# A minibinder against riboflavin kinase from Desulfurococcaceae

A glutamate projects from a helix of this riboflavin kinase, setting a negative charge beside a stretch of leucine and isoleucine side chains. It belongs to the site addressed here by a 66-residue minibinder. All structures and effects on binding described below come from computational prediction, not from experiments.

Target sequence: MYLVLRGEVVEGFGVGAKYVTMPSYNILLTELLDGVPYPGTLNIRINSTYEELVKNCTPSNIKSIVVGGEERGGFYYWFGEILGKENLWVLVTRPHLSKHEPDIIEVLAEENLREKLSLRNGSEITLKIYCGELTSSRK

Starting binder: RVRDFEINNYRIRIERYRYGGEQWRRIRATNLDDDDDDDDDVFEVIVSRIDDLLEALAAIEEVFAA

Predicted starting complex, target first:
């Protein structure tokens, strides 16, 4: 089961690289992607909210945990593809503790998506996201 | 398949393997600063669901940060 979304590339807070490069998150994301993530995220504004997305397209969920008295936020995630001349395999995420507005989701991949796809703020992309239970590696 | 990661003073090795028709991950952590004694700073955990990996990594961090 899958959903197709249109979204607009927006400017983020510039913290995606920090998130992706934190050791335990970097390891987890590498295992999820089956490849080393580019240290950054692509922020996308959708025509809905992440709550509605969760409701209509069941994500996988990484639980928030507490380590040494400090909270390590989990996140919802979906496997997906950016559709275009060639489809690109991506991970779509919404961190549980995100400070972004509810209509923002974060996309990450092994490649620098802005460069690969010549995207800038305002660019429209089309996402195909896979709903339901996590499947193992595609390859 | 095996991946290695270096974090501060320890290395994490994750081996992915198939058992009972499912994917499993063996996570082994070793101390990088232990040049004089290499027989006691190994921590190992096995994870069947990738969604549990963050918790396993947190447990390793507590062992090597203490």
């Amino acid at each position: 089961m899958y959903l197709v979304l249109r979204g607009e590339v927006v400017e983020g807070f510039g913290v995606g690289a920090k998130y992706v490069t934190m050791p335990s998150y970097n390891i987890l994301l590498t295992e999820l992607l089956d490849g080393v993530p580019y240290p950054g995220t692509l922020n996308i504004r959708i025509n809905s909210t992440y709550e509605e997305l969760v409701k209509n397209c069941t994500p996988s969920n990484i639980k928030s945990i507490v380590v040494g008295g400090e909270e390590r936020g989990g996140f919802y995630y979906w496997f997906g593809e950016i559709l275009g001349k060639e489809n690109l395999w991506v991970l779509v995420t919404r961190p549980h503790l995100s400070k972004h507005e509810p209509d923002i989701i974060e996309v990450l991949a092994e490649e620098n998506l802005r460069e690969k796809l010549s995207l800038r703020n305002g660019s429209e992309i089309t996402l195909k996201i896979y709903c339901g239970e996590l499947t193992s590696s595609r390859k | 398949r095996v991946r290695d990661f270096e974090i501060n003073n320890y290395r994490i090795r994750i081996e992915r393997y198939r058992y009972g028709g499912e994917q499993w991950r063996r996570i082994r952590a070793t101390n990088l600063d232990d040049d004089d004694d290499d027989d006691d700073d190994v921590f190992e955990v096995i994870v069947s669901r990738i969604d549990d990996l963050l918790e396993a990594l947190a447990a390793i961090e507590e062992v090597f940060a203490a």

The glutamate is the target's Glu31, and Asp34 follows in a loop. In the starting model, the binder's three-stranded sheet meets this acidic pair with Arg1, Arg3 and Arg25, while its Phe5 rests on the target's Ile27 and Thr30. The binder's helix lies across the target's Leu28, Ile62, Ile65 and Val67 and reaches Arg72. Each round makes one or more replacements in the best design so far and is compared with that design.

## The binder's sheet and helix

Round 1 puts phenylalanine in place of the binder's Ile12 and asparagine in place of its Gln23, and the design ranks far lower. Ile12 only grazes the target's Ile27, and neither new side chain keeps a lasting contact. The binder's first strand also loses packing against the target's Pro23 and Thr30, so the cost may be indirect, through the way the sheet sits.

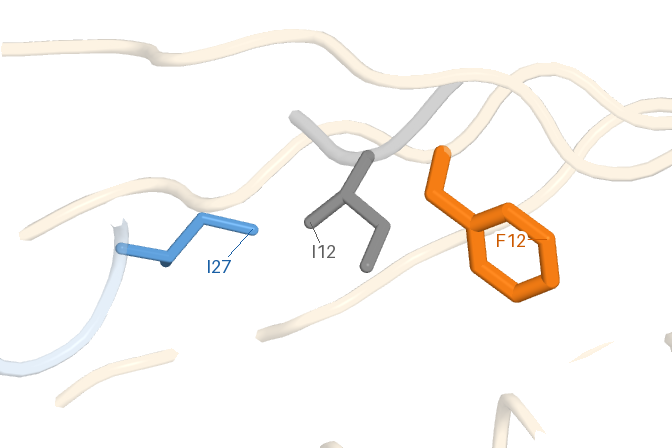
Phenylalanine in place of binder Ile12 near target Ile27, with the old side chain gray, the new one orange and target residues blue. Dashes in these pictures mark polar contacts in a single prediction; the discussion ignores those that don't recur across predictions.

In round 2 the binder takes serine in place of Arg25, phenylalanine in place of Ile50, histidine in place of Leu54 and lysine in place of Glu62. It is predicted to bind far more weakly, and the model cannot place it reliably. Serine gives up the salt bridge to the target's Glu31, and histidine is more polar than the leucine lying on the target's Ile62 and Ile65, but the effects cannot be separated.

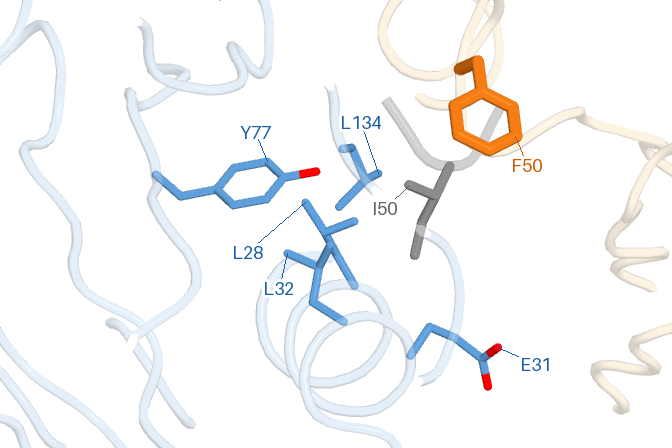
Phenylalanine in place of binder Ile50, overlaid on the earlier pose near target Leu28, Glu31, Leu32 and Tyr77.

Round 3 alters the binder's helix with glutamine in place of Leu53, alanine in place of Leu54, leucine in place of Ala58 and aspartate in place of Glu62. This ranks far lower, again with no dependable placement. The original leucines cover the target's Leu28, Ile62 and Ile65, and removing that hydrophobic cover is a plausible cause.

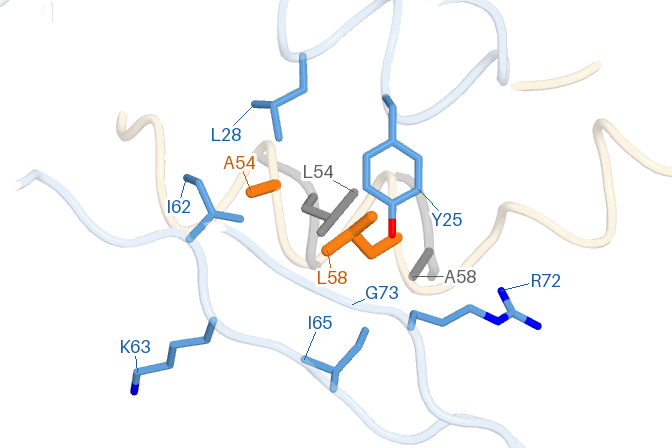
Alanine in place of binder Leu54 and leucine in place of Ala58, near target Leu28, Ile62, Ile65 and Arg72.

With valine in place of the binder's Ile14, round 4 is predicted to bind far more weakly. The shorter side chain leaves the target's Glu31 for Ile27, and the binder's Arg3 loses its salt bridges to Glu31 and Asp34. In this design, trimming one methyl group appears to unsettle the neighboring charge pairs.

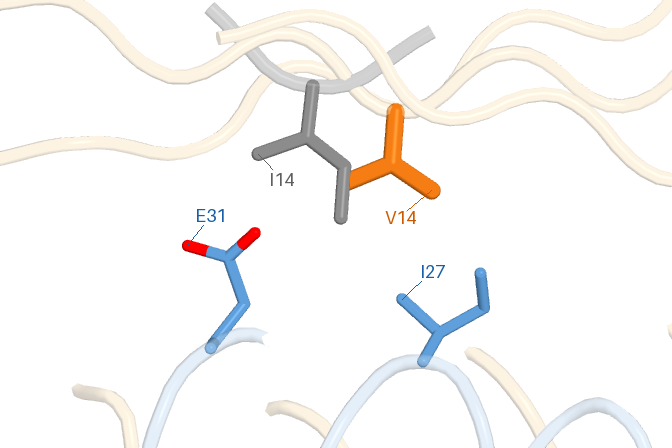
Valine in place of binder Ile14, with target Ile27 and Glu31.

Round 5, with isoleucine in place of the binder's Phe5 and methionine in place of its Arg16, ranks far lower. The phenyl ring spans the target's Ile27 and Thr30, whereas isoleucine reaches only Ile27. Methionine drops Arg16's faint contact with the target's Asp34 and removes a positive charge near it. Either loss could matter, and the starting design remains the best so far.

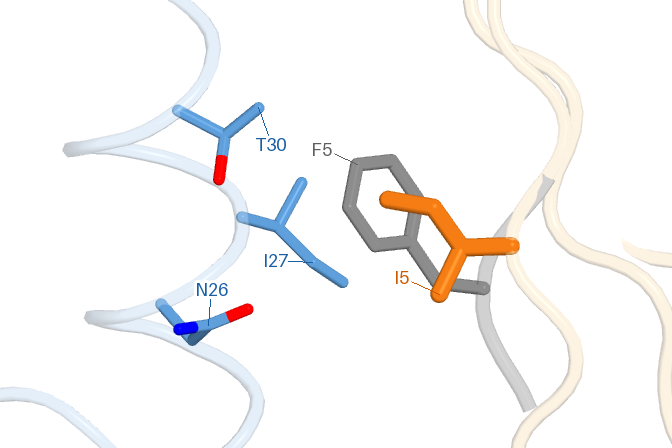
Isoleucine in place of binder Phe5, beside target Asn26, Ile27 and Thr30.

## The hydrophobic patch and its rim

Round 6 gives the binder tyrosine in place of Phe5, threonine in place of Gln23, phenylalanine in place of Leu54 and glutamate in place of Ala58. The design ranks higher, and all four replacements carry forward. Tyr5 keeps the ring's packing and adds a hydrogen bond to the target's Glu31. Phe54 retains the target's Ile62 and Ile65 and extends to Tyr25, Leu28 and Arg72.

The binder's Glu58 lies along the target's Ser24, Ile65 and Val67 and forms a salt bridge with Arg72, while the binder's Thr23 stays clear of the interface. Broader hydrophobic coverage and well-matched polar groups probably explain the gain, though no single replacement can be credited.

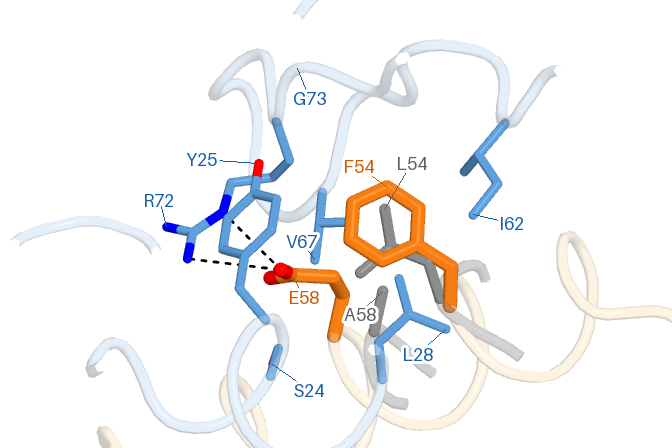
Phenylalanine in place of binder Leu54 and glutamate in place of Ala58, among target Tyr25, Leu28, Ile62, Val67 and Arg72.

For round 7 the binder has asparagine in place of Arg1, histidine in place of Arg3, phenylalanine in place of Ile7 and glutamate in place of Phe54. Predicted binding is weaker, and the binder sits differently. The salt bridges from positions 1 and 3 disappear, although His3 hydrogen-bonds to the target's Asp34. Glu54 brings a charge onto the target's Leu28 and Ile62 and covers less than the ring does. Phe7's wider contact around the target's Pro23 apparently does not compensate.

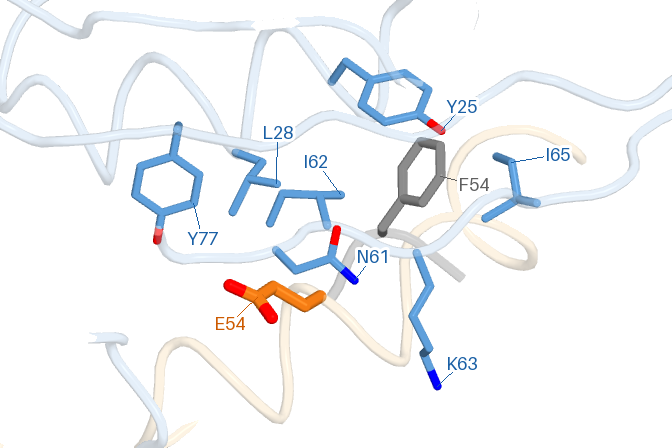
Glutamate in place of binder Phe54, near target Tyr25, Leu28, Ile62 and Ile65.

Serine in place of the binder's Asp51, in round 8, leaves the ranking essentially unchanged and is not kept. The aspartate only skims the target's Asn61, Ile62 and Lys63. Serine hydrogen-bonds to the backbone of Asn61, but a bond at an exposed edge may do little more than replace one to water.

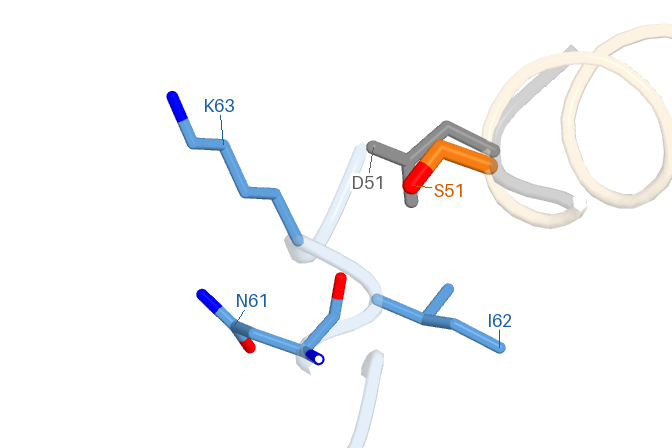
Serine in place of binder Asp51, beside target Asn61, Ile62 and Lys63.

Round 9 introduces lysine in place of the binder's Asp51 and arginine in place of its Glu58, and is predicted to bind far more weakly. Lys51 hardly meets the target. Arg58 keeps contact with the target's Ile65 but loses Ser24, Val67 and the salt bridge to Arg72. Both replacements reverse a charge near the target's basic Lys63 and Arg72, which probably works against them.

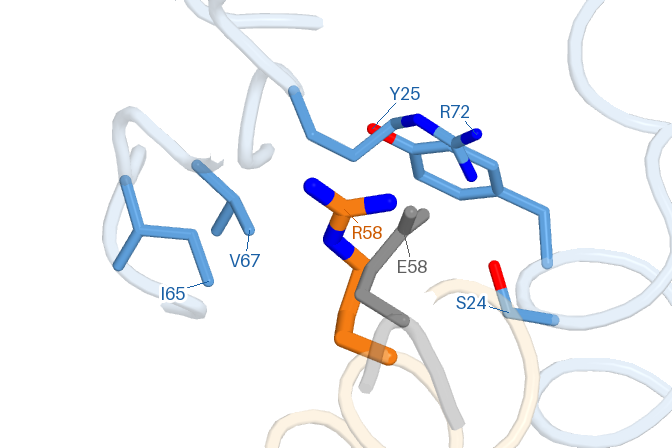
Arginine in place of binder Glu58, with target Ser24, Ile65, Val67 and Arg72.

In round 10 the binder carries aspartate in place of Tyr5, leucine in place of Ile7, glutamine in place of Asp51 and aspartate in place of Leu53, and it ranks far lower. Leu7 still rests on the target's Pro23, and Gln51 gains a hydrogen bond to the backbone of the target's Lys63. The new aspartates, however, scarcely reach the target's Ile27 and Leu28. Short acids are likely poor cover for these nonpolar residues, especially so close to Glu31.

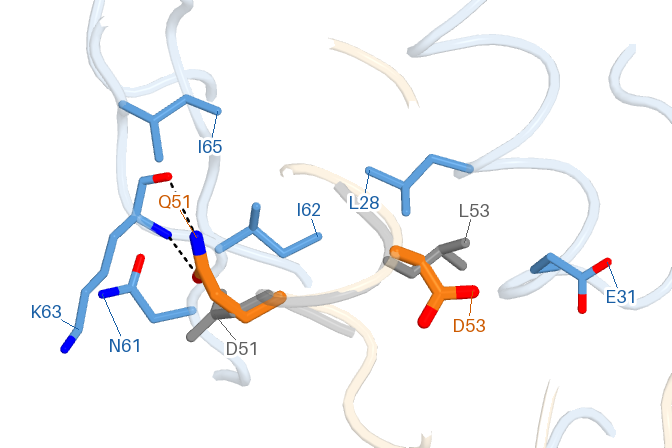
Glutamine in place of binder Asp51 and aspartate in place of Leu53, near target Leu28, Glu31, Ile62 and Lys63.

Round 11 uses threonine in place of Asp51, glutamate in place of Leu53, lysine in place of Glu55 and leucine in place of Glu62, all in the binder's helix. Its predicted binding is much weaker. Glu53 only brushes the target's Leu28, and the others make no sustained contact, giving up packing on the target's Ile65 and Val67. Every polar replacement of Leu53 has accompanied a large drop, though always alongside other changes.

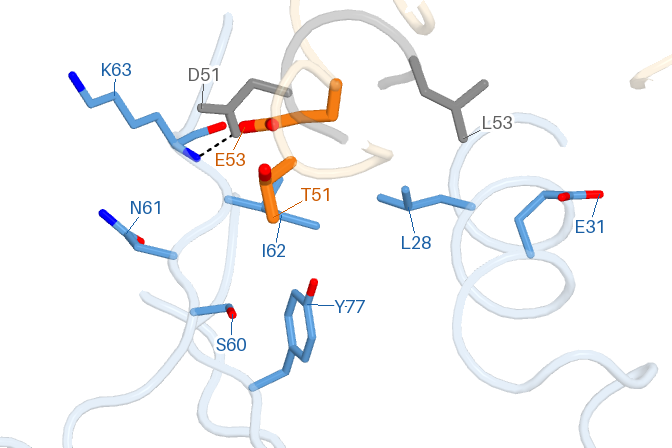
Glutamate in place of binder Leu53 and threonine in place of Asp51, near target Leu28, Glu31, Ile62 and Lys63.

Round 12 has only methionine in place of the binder's Leu57, and it ranks far lower. Methionine still meets the target's Ser24 and Ile27, but loses Leu28 and the backbone hydrogen bond to Ser24. Both side chains are hydrophobic, so leucine's branched shape seems to be what suits this spot.

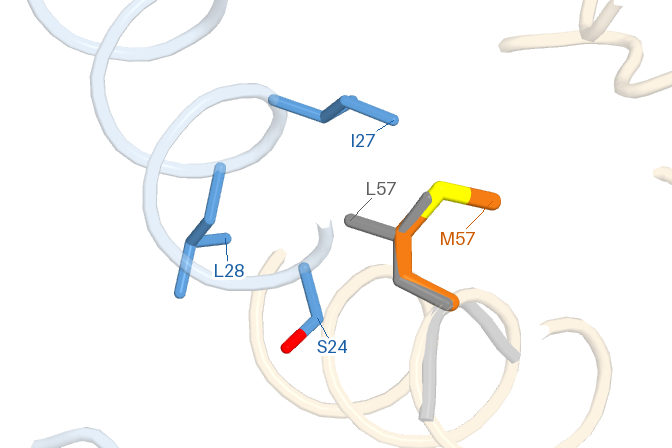
Methionine in place of binder Leu57, against target Ser24, Ile27 and Leu28.

Round 13 combines alanine in place of Ile12, methionine in place of Ile14, isoleucine in place of Phe54 and leucine in place of Glu61. This binder is predicted to bind far more weakly and has no trustworthy pose. Losing the ring's broad contact or Glu61's hydrogen bond to the target's Ser24 could contribute, as could the changes in the sheet. The round 6 design remains the best so far.

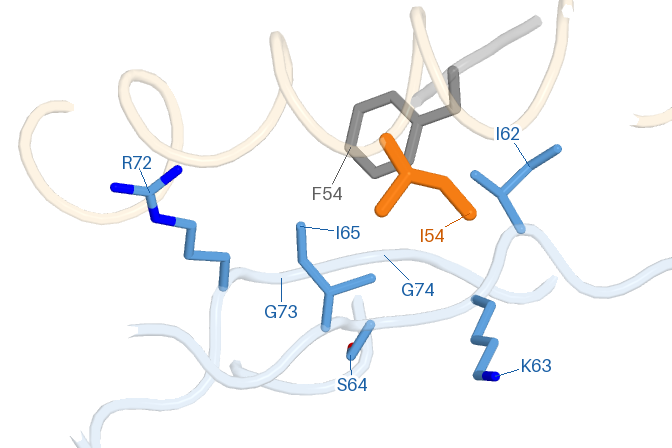
Isoleucine in place of binder Phe54, near target Ile62, Ile65 and Arg72.

## The charged edges

With lysine in place of the binder's Arg1, round 14 ranks higher and becomes the best design so far. Arginine pairs with the target's Glu31 and Asp34, whereas lysine pairs with Asp34 alone. The positive charge is preserved, but the contacts do not account for the improvement.

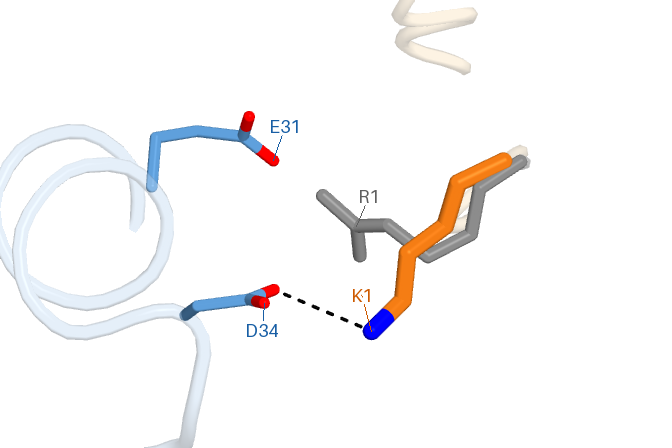
Lysine in place of binder Arg1, with target Glu31 and Asp34.

Round 15 brings alanine in place of the binder's Ile50 and arginine in place of its Glu61. It is predicted to bind more tightly, and both replacements are kept. Position 50 trades the target's Leu32 and Ile62 for Tyr77. Arg61 gives up the hydrogen bond to the target's Ser24 and lies against Arg72, despite their like charges. Meanwhile the binder's Arg3 regains its salt bridge to the target's Glu31, and Arg25 adds a hydrogen bond to that residue's backbone. The benefit may therefore come from better seating of the sheet.

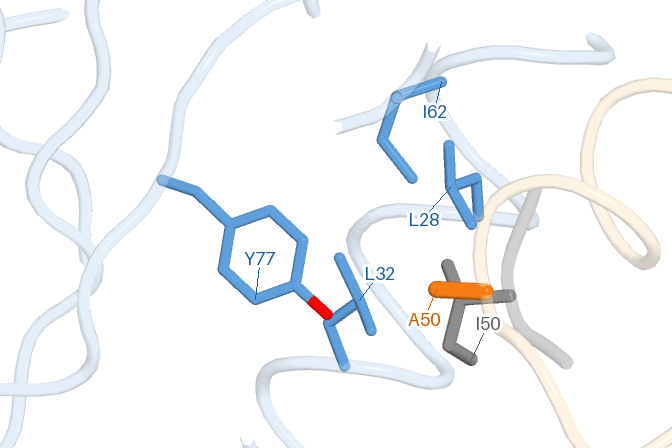
Alanine in place of binder Ile50, among target Leu28, Leu32, Ile62 and Tyr77.

In round 16 the binder has phenylalanine in place of Arg3, glutamine in place of Arg16, lysine in place of Arg25 and leucine in place of Phe54. It ranks far lower and moves on the target. Lys25 keeps a salt bridge to the target's Glu31, but Phe3 offers only packing, and Gln16 cannot pair with Asp34 as Arg16 now does. Leu54 loses touch with the target, although it packs in the starting design, so its detachment may reflect the altered pose.

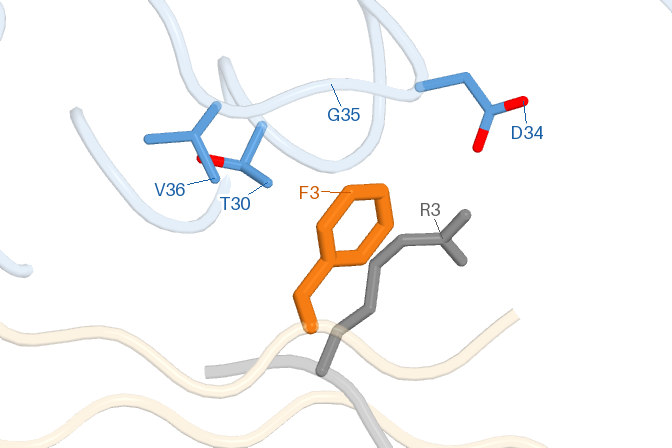
Phenylalanine in place of binder Arg3, with the old binder overlaid on the new pose near target Thr30, Asp34 and Gly35.

Round 17, with arginine in place of the binder's Glu22 and valine in place of its Glu62, ranks about level and is not carried forward. Position 22 has no lasting target contact either way. Valine rests on the target's Val67 as glutamate does and also touches Gly68, suggesting that a charge is dispensable here.

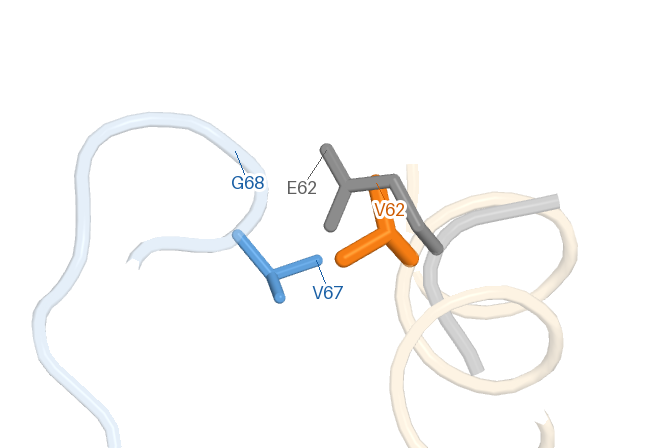
Valine in place of binder Glu62, beside target Val67 and Gly68.

Tyrosine in place of the binder's Arg25 gives weaker predicted binding in round 18. Arginine holds the target's Glu31 through packing, a salt bridge and a backbone hydrogen bond, while the neutral ring only skirts Glu31 and Leu32. The binder's Arg16 takes up Glu31 as Arg3 lets go, apparently without making up the loss.

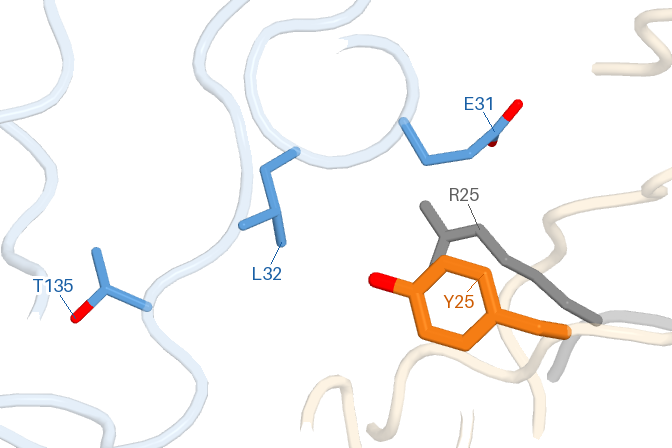
Tyrosine in place of binder Arg25, near target Glu31, Leu32 and Thr135.

Round 19 returns to valine in place of the binder's Ile14. Predicted binding is about the same, and isoleucine stays. Unlike in round 4, valine keeps its contact with the target's Glu31. The intervening replacements may hold the sheet more steadily, so the cost of this replacement seems to depend on the rest of the design.

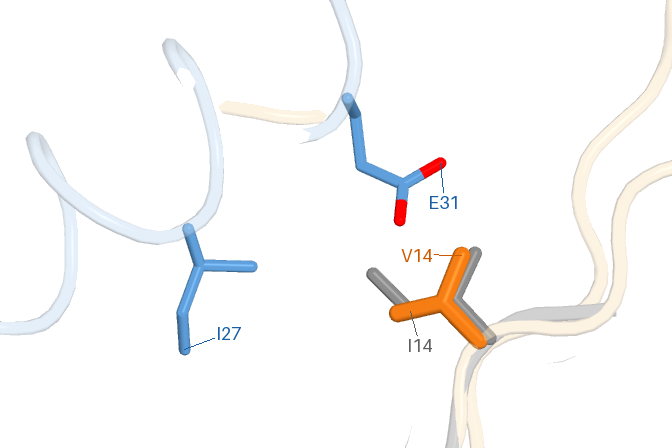
Valine in place of binder Ile14 in the later design, with target Ile27 and Glu31.

## The whole interface

The best design overall comes from round 15 and carries Lys1, Tyr5, Thr23, Ala50, Phe54, Glu58 and Arg61. It ranks far higher than the starting design, and its interface is predicted with confidence.

Final binder: KVRDYEINNYRIRIERYRYGGETWRRIRATNLDDDDDDDDDVFEVIVSRADDLFEALEAIREVFAA

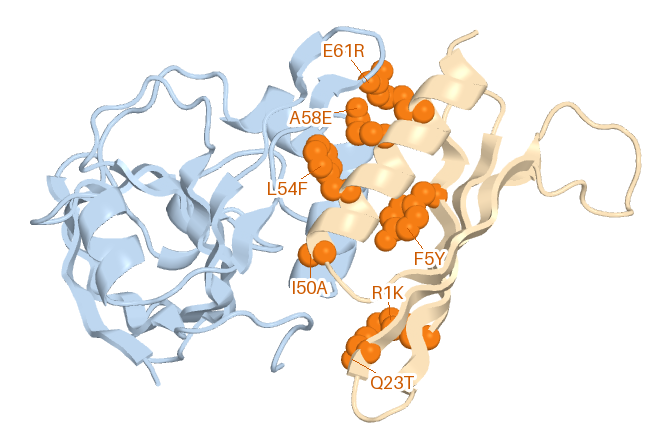
The final complex, with the target pale blue, the binder pale orange and side chains that differ from the start as orange spheres.

## What the target wants

At the target's Glu31 and Asp34, the predictions favor positive side chains on the binder's sheet: lysine at position 1 and arginine at 3, 16 and 25. Tyrosine at binder position 5 suits the adjoining surface, covering the target's Ile27 and Thr30 while hydrogen-bonding to Glu31.

Over the target's Leu28, Ile62 and Ile65, they favor close-fitting hydrophobic side chains on the binder's helix, with leucine at 53 and 57 and phenylalanine at 54. Glutamate at binder position 58 complements the target's Arg72. Alanine at 50 and arginine at 61 are favored as a pair, while binder positions 51 and 62 tolerate serine and valine, respectively.

The predictions argue against methionine at binder position 57 and tyrosine at 25, each tested alone. On the less certain evidence of combined replacements, they also disfavor polar side chains at 53 and 54, loss of the ring at 5, a positive charge at 58, and removal of the basic residues facing the target's acidic pair.